Researcher: The target is ribosomal protein S8 from Prototheca, or possibly one domain of it: MSSSLTKFQTAIITLKNNLSIKKKLYVLPYTKLIKTTLILAQNAGFIRNVLVVKLSKTKKIILYKQKYVKNKSLINNIVFYSKPGKRFYIKKKNIKNLPNRQITTYILSTNKGVLTDEEAILKNVGGELLISFN

The starting design is this 89-residue minibinder: ESLAKKLKKEAKKAYKKRKKKGDKKKGKKAYRIAQPGFTLYFNADGSFELRLDLDDDYDEDEKIARAIEIAQYDDSIEDLFAYLDEEFQ

The predicted pose of the binder on its target:
């Protein structure tokens, strides 16, 4: 019943809430969008050990570990942009003008896949701006 | 010779093969490491998938607990993650 973007937002809210909870391992629901976003966050160095678990033919979950520096999660903040009732699109020429790109990783949904801002610039595409991490 | 060392070798091979390809091919086979009770798949997009050797109608909460246990304590999974932390940062 929930749209894919609604399920994605709920999962990212859970991720954000998990930043204040110290555990050995964290659980998120699976969609391809959630999984791909977590892999991008892992590649950017914000989290680690992303693992998809197949529970049945029709259900998967995601496990991951958080990264810490001095007992504090490496992720300081997560910002939402596109929402189910108000989608946020950005043209390829405007991606380079996003604020604080040196410390912030932006996640976009494009016609060439789910990409970081750096990947979107390299592939010369714009798209739907989903979230950012810093 | 420990199992953890064998798995580290296999993960290193799979990583090097993935790096050589550069571009991902649609439908490319995942590499896999079979262990008692579970199989770990290494996908072309850089993700890992754990499949438990349990029936589909097995209790879901118990499957999740088992997966968490494997991900936290199984030496082969820990060695793989440690290897990947070194290689991918």
């Amino acid at each position: 019943m929930s749209s894919s973007l609604t399920k994605f937002q709920t999962a990212i809210i859970t991720l954000k809430n998990n930043l204040s909870i110290k555990k050995k391992l964290y659980v998120l629901p699976y969609t391809k969008l959630i999984k791909t976003t977590l892999i991008l966050a892992q590649n950017a160095g914000f989290i680690r050990n992303v693992l998809v678990v197949k529970l049945s033919k029709t259900k998967k979950i995601i496990l991951y570990k958080q990264k810490y520096v001095k007992n504090k999660s490496l992720i300081n903040n997560i910002v939402f942009y596109s929402k189910p009732g108000k989608r946020f699109y950005i043209k390829k020429k405007n991606i380079k003008n996003l604020p604080n790109r040196q410390i912030t990783t932006y996640i976009l949904s494009t016609n060439k896949g789910v990409l970081t801002d750096e990947e979107a610039i390299l592939k010369n595409v714009g798209g739907e701006l989903l979230i950012s991490f810093n | 010779e420990s199992l953890a060392k064998k798995l580290k070798k296999e993960a290193k091979k799979a990583y090097k093969k993935r790096k050589k390809k550069g571009d991902k091919k649609k439908g490319k086979k995942a590499y896999r490491i079979a262990q008692p009770g579970f199989t770990l798949y290494f996908n072309a997009d850089g993700s890992f998938e754990l499949r438990l050797d349990l029936d589909d109608d097995y209790d879901e909460d118990e499957k999740i607990a088992r997966a968490i246990e494997i991900a936290q304590y199984d030496d082969s999974i820990e060695d793989l993650f440690a290897y990947l932390d070194e290689e991918f940062q």

How does it sit?

Modeller: Everything I describe, structures and binding outcomes alike, is computed rather than measured. The binder's third strand pairs with a target strand, F48 and L50 making backbone hydrogen bonds to target V52 and K54. Its second helix lays I64, A67, I68 and A71 against a hydrophobic patch formed by target L25, V53, L55, I61 and L63. Binder D45, E49 and E60 form salt bridges with target K35, K60 and K59 respectively, while binder R51 lies near the like-charged target K54.

Researcher: Taking that as the working design, do L40M, F48Y, K63E and Q72I together do anything to binding?

Modeller: Yes, they greatly weaken predicted binding. No reliable complex emerges, so there are no new contacts to read. The edits alter the pairing strand at F48, neighbouring strand 2 at L40, and helix residues that rest on target L55 (K63) and on target K24 and L25 (Q72). None can be blamed individually.

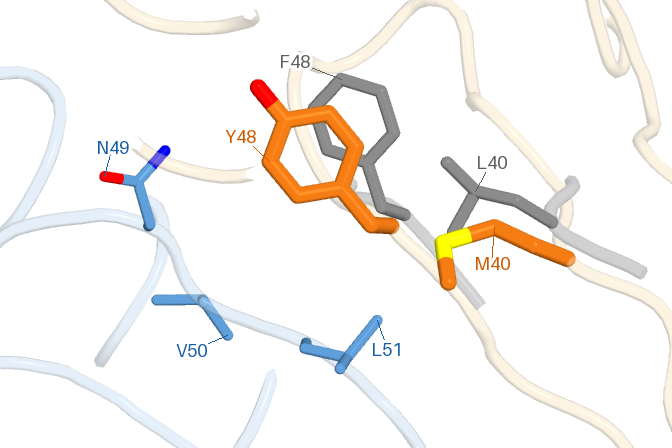
F48Y and L40M near target N49, V50 and L51, with old side chains gray, new ones orange and target residues blue. The close-ups each come from a single predicted structure, whose polar contacts are dashed; the text goes by what most predictions agree on, which may be fewer bonds.

Researcher: Do D45N, F48Y, R51E and E60L disrupt association?

Modeller: Yes, predicted association is badly disrupted, and the binder finds no dependable position. D45N and E60L remove the acids paired with target K35 and K59, which may be costly on so basic a surface. The two strand edits could also contribute.

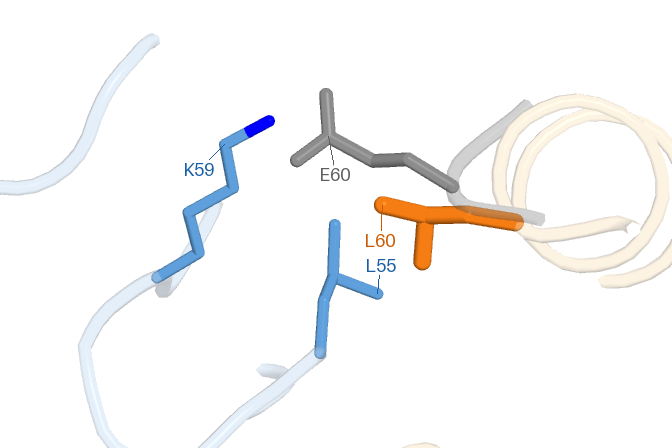
E60L beside target L55 and K59.

Researcher: Is A71K with F81W a gain or a loss?

Modeller: Seemingly a large loss in the predictions, again without a trustworthy complex. In the working design, binder A71 sits against target L25 and F81 against target N49. A long, charged lysine may fit poorly where a methyl group meets leucine, though the larger tryptophan is also a suspect.

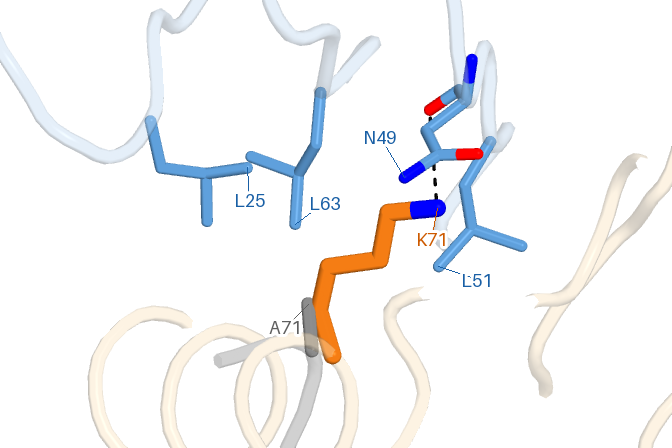
A71K among target L25, N49, L51 and L63.

Researcher: Do A30R, S47E, I68M and F88Y make this a better binder?

Modeller: Yes, the predictions say they do. On the pairing strand, E47 keeps serine's contact with target I39 and takes over the salt bridge to target K35 from binder D45. The flexible M68 covers target L25 and L63, as isoleucine does. R30 and Y88 make no lasting contact. Elsewhere, binder Y73 gains a backbone hydrogen bond to target N49, and binder D74 pairs with target K65. The credit cannot be divided, and all four edits enter the working design.

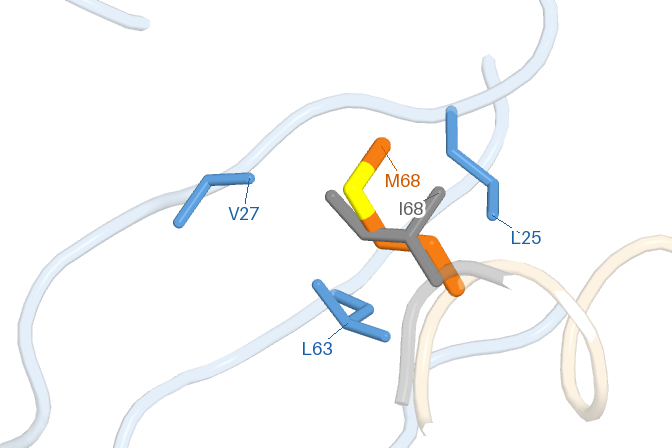
I68M against target L25, V27 and L63.

Researcher: Would R51Q, D56K, D74F and S76N hurt its grip?

Modeller: Yes, they would weaken predicted binding. Q51 removes the like-charge pairing with target K54, but the loop's K56 loses aspartate's contacts with target S56 and K57, perhaps repelled by nearby lysines. F74 leans on target L51, leaving target K65 to binder D75, and N76 makes no stable contact. The working design stays.

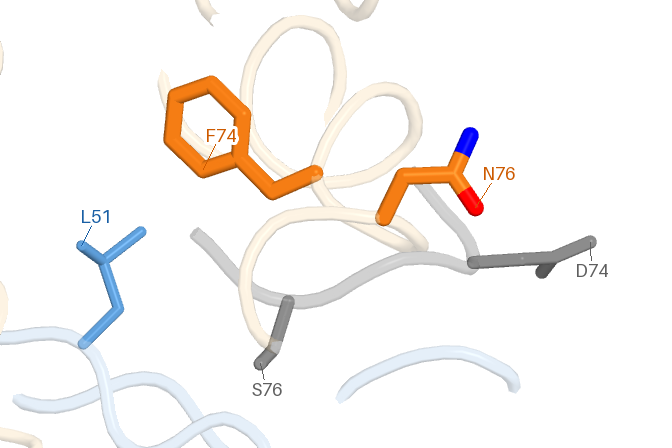
D74F and S76N, shown with target L51.

Researcher: Would a variant with Q72I, Y73D, D75T and E78N be preferred?

Modeller: No, neither is predicted to bind better, so the edits are not kept. I72 trades a backbone hydrogen bond with target K65 for packing against target K24 and L25. D73 and T75 make no lasting contact, and N78 loses glutamate's hydrogen bond to target Q42. This stretch of helix appears tolerant, or the new packing offsets the losses.

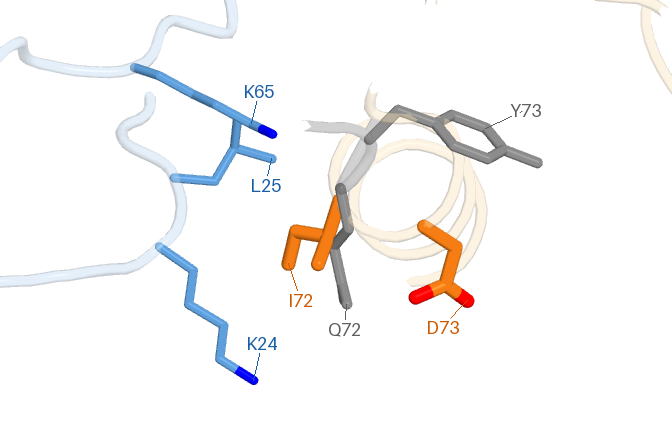
Q72I and Y73D near target K24, L25 and K65.

Researcher: Do E47L and K63R change binding at all?

Modeller: Not really, the prediction is neutral, although the binder shifts. L47 leaves target K35 and I39 for target L51, while R63 holds target L55 just as lysine does. Binder E49 loses its salt bridge to target K60, but binder L52 gains backbone pairing with target K54. The new arrangement may compensate. Neither edit is adopted.

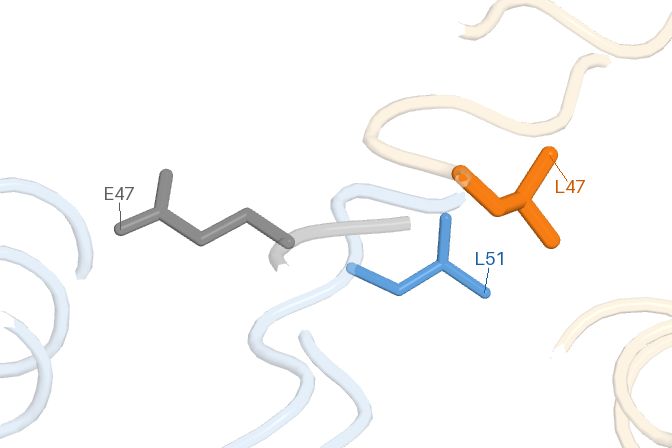
E47L beside target L51.

Researcher: Do D56N and A71I disrupt association?

Modeller: Yes, severely in the predictions. The uncharged N56 lets go of target S56 and K57. I71 reaches target L51 as well as L25, but the following binder residues, Q72, Y73 and D74, lose polar contacts with target K65 and N49. The branched side chain may push the helix out of place, so extra hydrophobic contact need not mean a better fit.

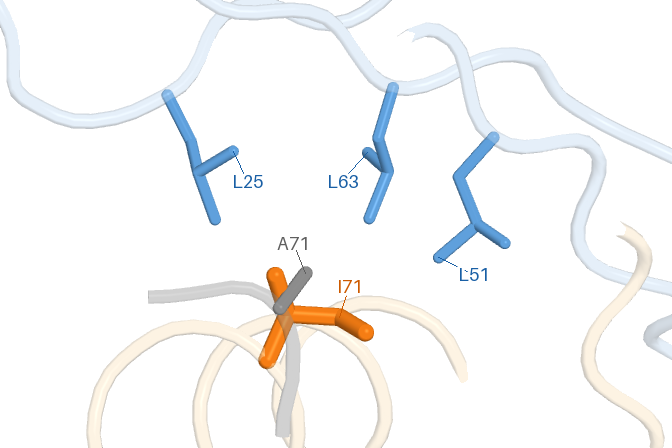
A71I among target L25, L51 and L63.

Researcher: Is D56E with Q72I a gain or a loss?

Modeller: Seemingly neither, a predicted wash, so the working design stands. E56 keeps the contact with target S56 and the hydrogen bond to the backbone of target K57. I72 again meets target K24 and L25. Glutamate preserves loop contacts that lysine and asparagine lose, suggesting that an acid suits position 56.

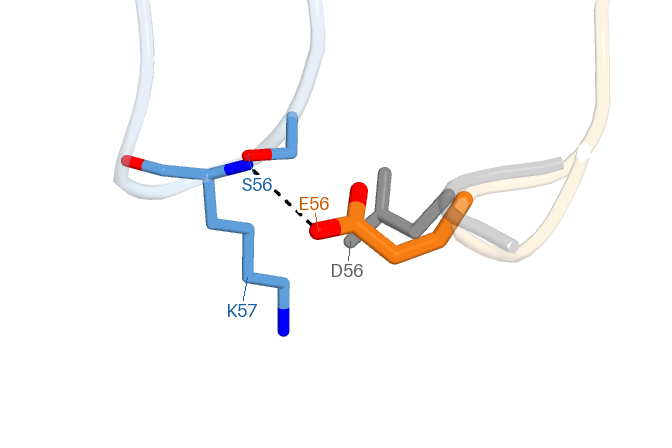
D56E beside target S56 and K57.

Researcher: Do F48Y and A71G make a better binder?

Modeller: No, a worse one by prediction. Y48 keeps its backbone bond to target V52 but loses phenylalanine's packing against target L51, perhaps because the hydroxyl is awkward to accommodate. G71 only grazes target L25, and binder M68 exchanges target L63 for V27. Glycine also tends to destabilize helices, so either edit could be responsible.

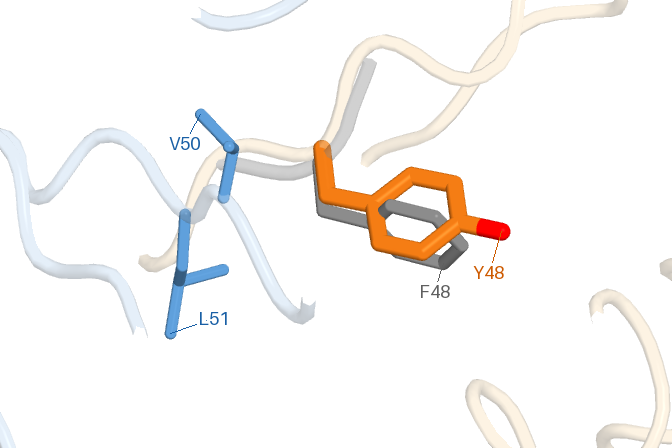
F48Y near target V50 and L51.

Researcher: Would E49K and A71S hurt the grip?

Modeller: Yes, predicted binding falls sharply, with no credible placement of the binder. E49K puts a positive charge where glutamate pairs with target K60, likely turning attraction into repulsion. A71S brings a polar hydroxyl to target L25. Both could matter.

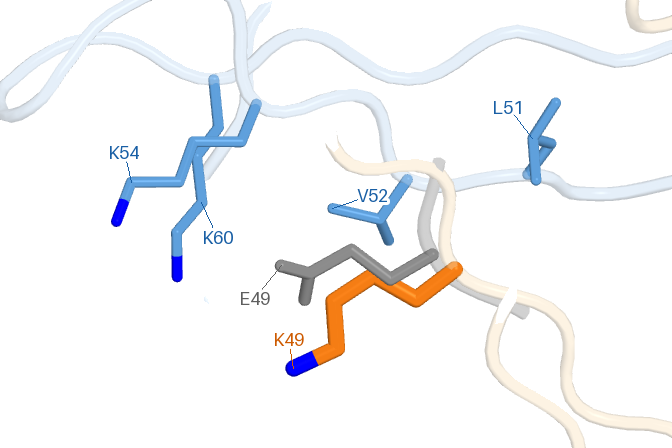
E49K near target L51, V52, K54 and K60.

Researcher: Would the variant with A34G and Y73H be preferred?

Modeller: No, the working design is predicted to bind far better. H73 loses the backbone hydrogen bonds to target N49 and K65, and the binder shifts, parting E47 from target K35 and I39, and F48 from target V52. Position 34, in strand 1, has no regular target contact either way. Y73D loses the same bonds in a neutral step, so I suspect glycine loosens the binder's sheet, though the contacts cannot establish that.

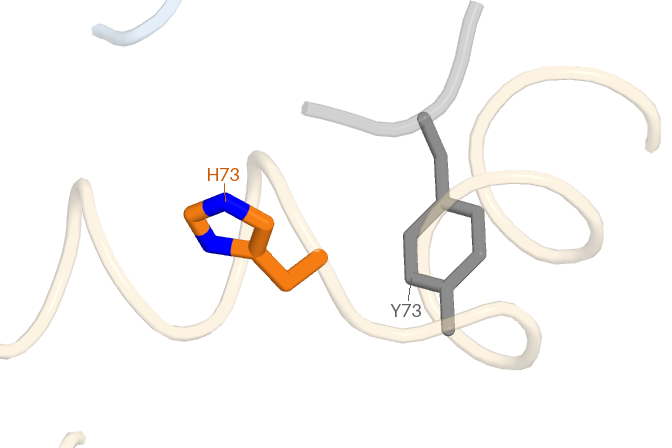
Y73H, with no target residue close enough to be drawn.

Researcher: Do L40Y and A71S do anything to binding?

Modeller: Yes, they weaken it greatly in the predictions. Y40 loses leucine's faint contact with target L51, and S71 only brushes target L25, L51 and L63. Binder F48 unpairs from target V52 and binder E47 leaves target I39, while binder L52 pairs with target K54. The bulky tyrosine may disturb the sheet, and serine suits the hydrophobic patch poorly.

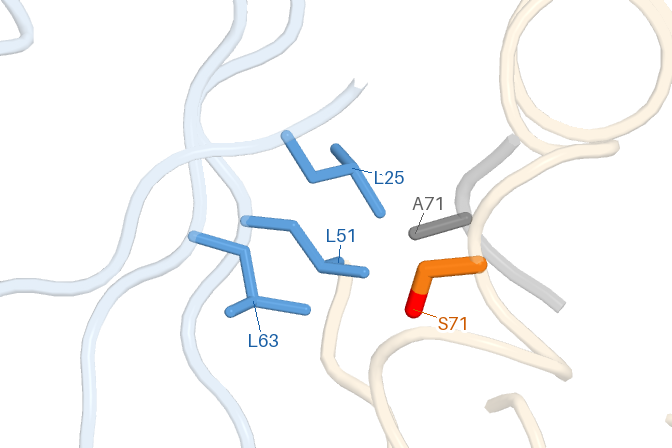
A71S among target L25, L51 and L63.

Researcher: Do K6R, K29R, R51E and E78Q disrupt association?

Modeller: No, predicted association is essentially unaffected, and nothing is carried forward. Neither new arginine engages the target. E51 removes the like charge beside target K54 but hardly reaches it. Q78 hydrogen bonds to target K65 instead of Q42, while binder D74 loses its salt bridge to that lysine. Gains and losses may cancel.

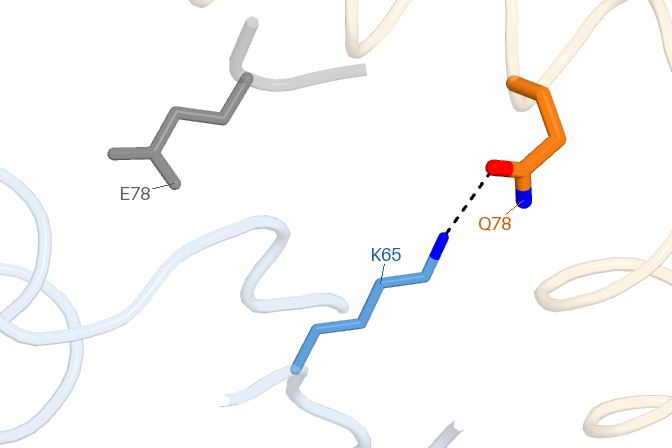
E78Q beside target K65.

Researcher: Is L40M with L52I a gain or a loss?

Modeller: Seemingly a loss, going by the predictions. M40 makes no stable contact. I52 newly packs against target V53 and pairs with the backbone of target K54, but at the strand's other end, binder F48 and E47 release target V52 and I39. The strand appears to gain one end at the other's expense.

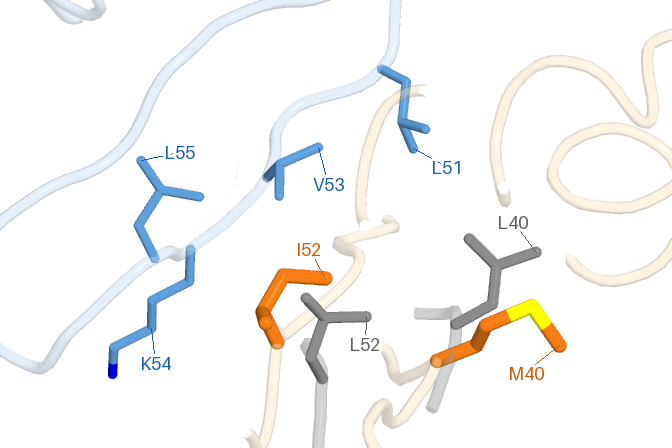
L52I and L40M near target L51, V53, K54 and L55.

Researcher: Do L50Y and R51E make a better binder?

Modeller: No, a much worse one is predicted, with no convincing complex. Binder L50 anchors the paired strand, packing against target L51 and V53 while its backbone bonds to target V52 and K54. R51E also appears in a neutral step, so the likelier problem is a tyrosine too large for this spot.

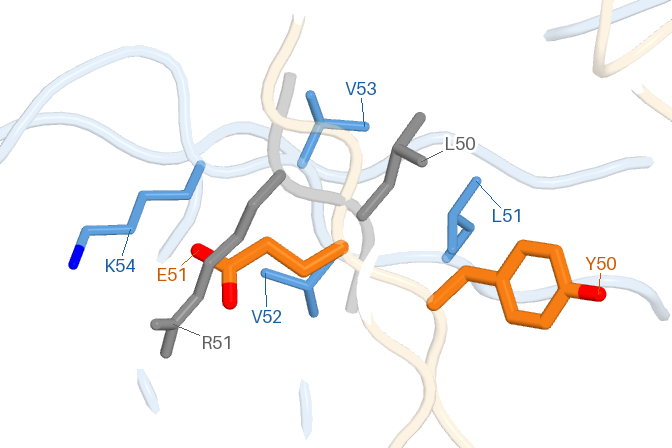
L50Y and R51E along target L51, V52, V53 and K54.

Researcher: Would R51E with D74L hurt the grip?

Modeller: No, they would improve predicted binding. E51 turns the like-charge encounter with target K54 into a salt bridge. L74 gives up aspartate's bonds to target R48 and K65 and rests on target N49, while binder D75 engages all three. That appears to outweigh the hydrogen bonds lost by binder D56, Q72 and Y73. Neither edit is tested alone, so they share the credit, and both join the working design.

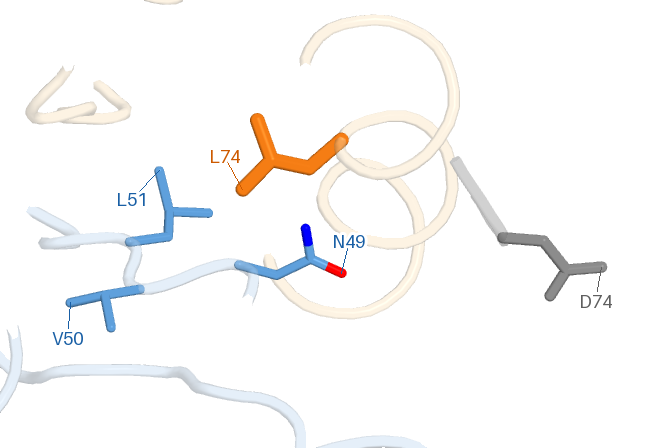
D74L near target N49, V50 and L51.

Researcher: Would a variant with F48L, L50R, K63R and D75E be preferred?

Modeller: No, the working design is predicted to bind far better, and the variant has no reliable placement. L50R is my main suspect, since it drives a charge against target L51 and V53. However, F48L shrinks a side chain on the pairing strand, and D75E could upset the contacts with target R48, N49 and K65. K63R is tolerated in another combination.

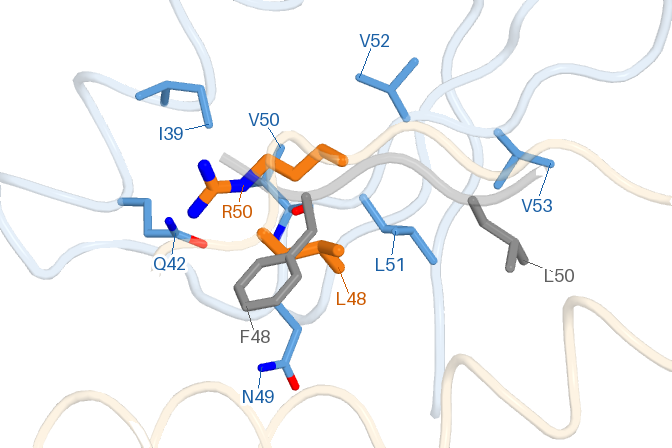
L50R and F48L near target I39, Q42 and the stretch from N49 to V53.

Researcher: Which design comes out best overall?

Modeller: The one carrying A30R, S47E, R51E, I68M, D74L and F88Y. It is predicted to bind better than the start, with a confidently modelled interface: ESLAKKLKKEAKKAYKKRKKKGDKKKGKKRYRIAQPGFTLYFNADGEFELELDLDDDYDEDEKIARAMEIAQYLDSIEDLFAYLDEEYQ

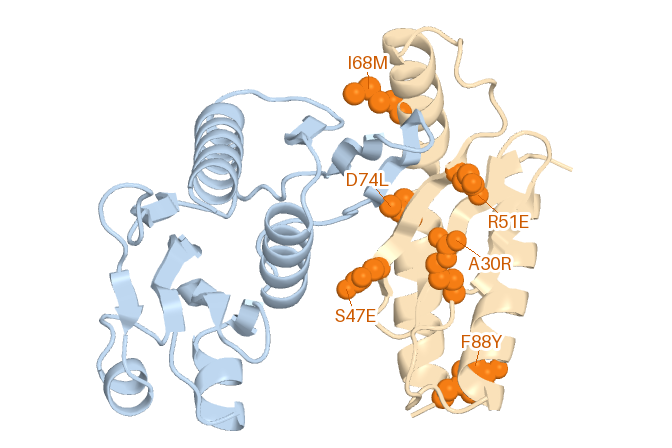
The whole final complex, with the target pale blue, the binder pale orange and side chains that differ from the start as orange spheres.

Researcher: So what does this target want from a binder?

Modeller: The predictions favor a paired strand beside a close-fitting hydrophobic helix face, ringed with acids. On the binder's strand, keep F48 and L50 bonded to target V52 and K54. On its helix, I64, A67, M68 and A71 cover the patch around target L25, V53, L55 and L63, with lysine or arginine at 63 holding the backbone of target L55.

They also favor binder E47, E49, E51 and E60 facing target K35, K60, K54 and K59 respectively, and binder L74 beside a D75 that reaches target R48 and K65. An acid seems to suit position 56, while 72 accepts glutamine or isoleucine.

Every step includes several edits, so the warnings are inferences. The predictions argue against bulky or charged replacements for L50, tyrosine at 48, positive charges facing the target's lysines, and disturbing the binder's sheet at A34 or L40. They also favor keeping alanine at 71, since every variant replacing it, whether with something larger, smaller or more polar, fares worse.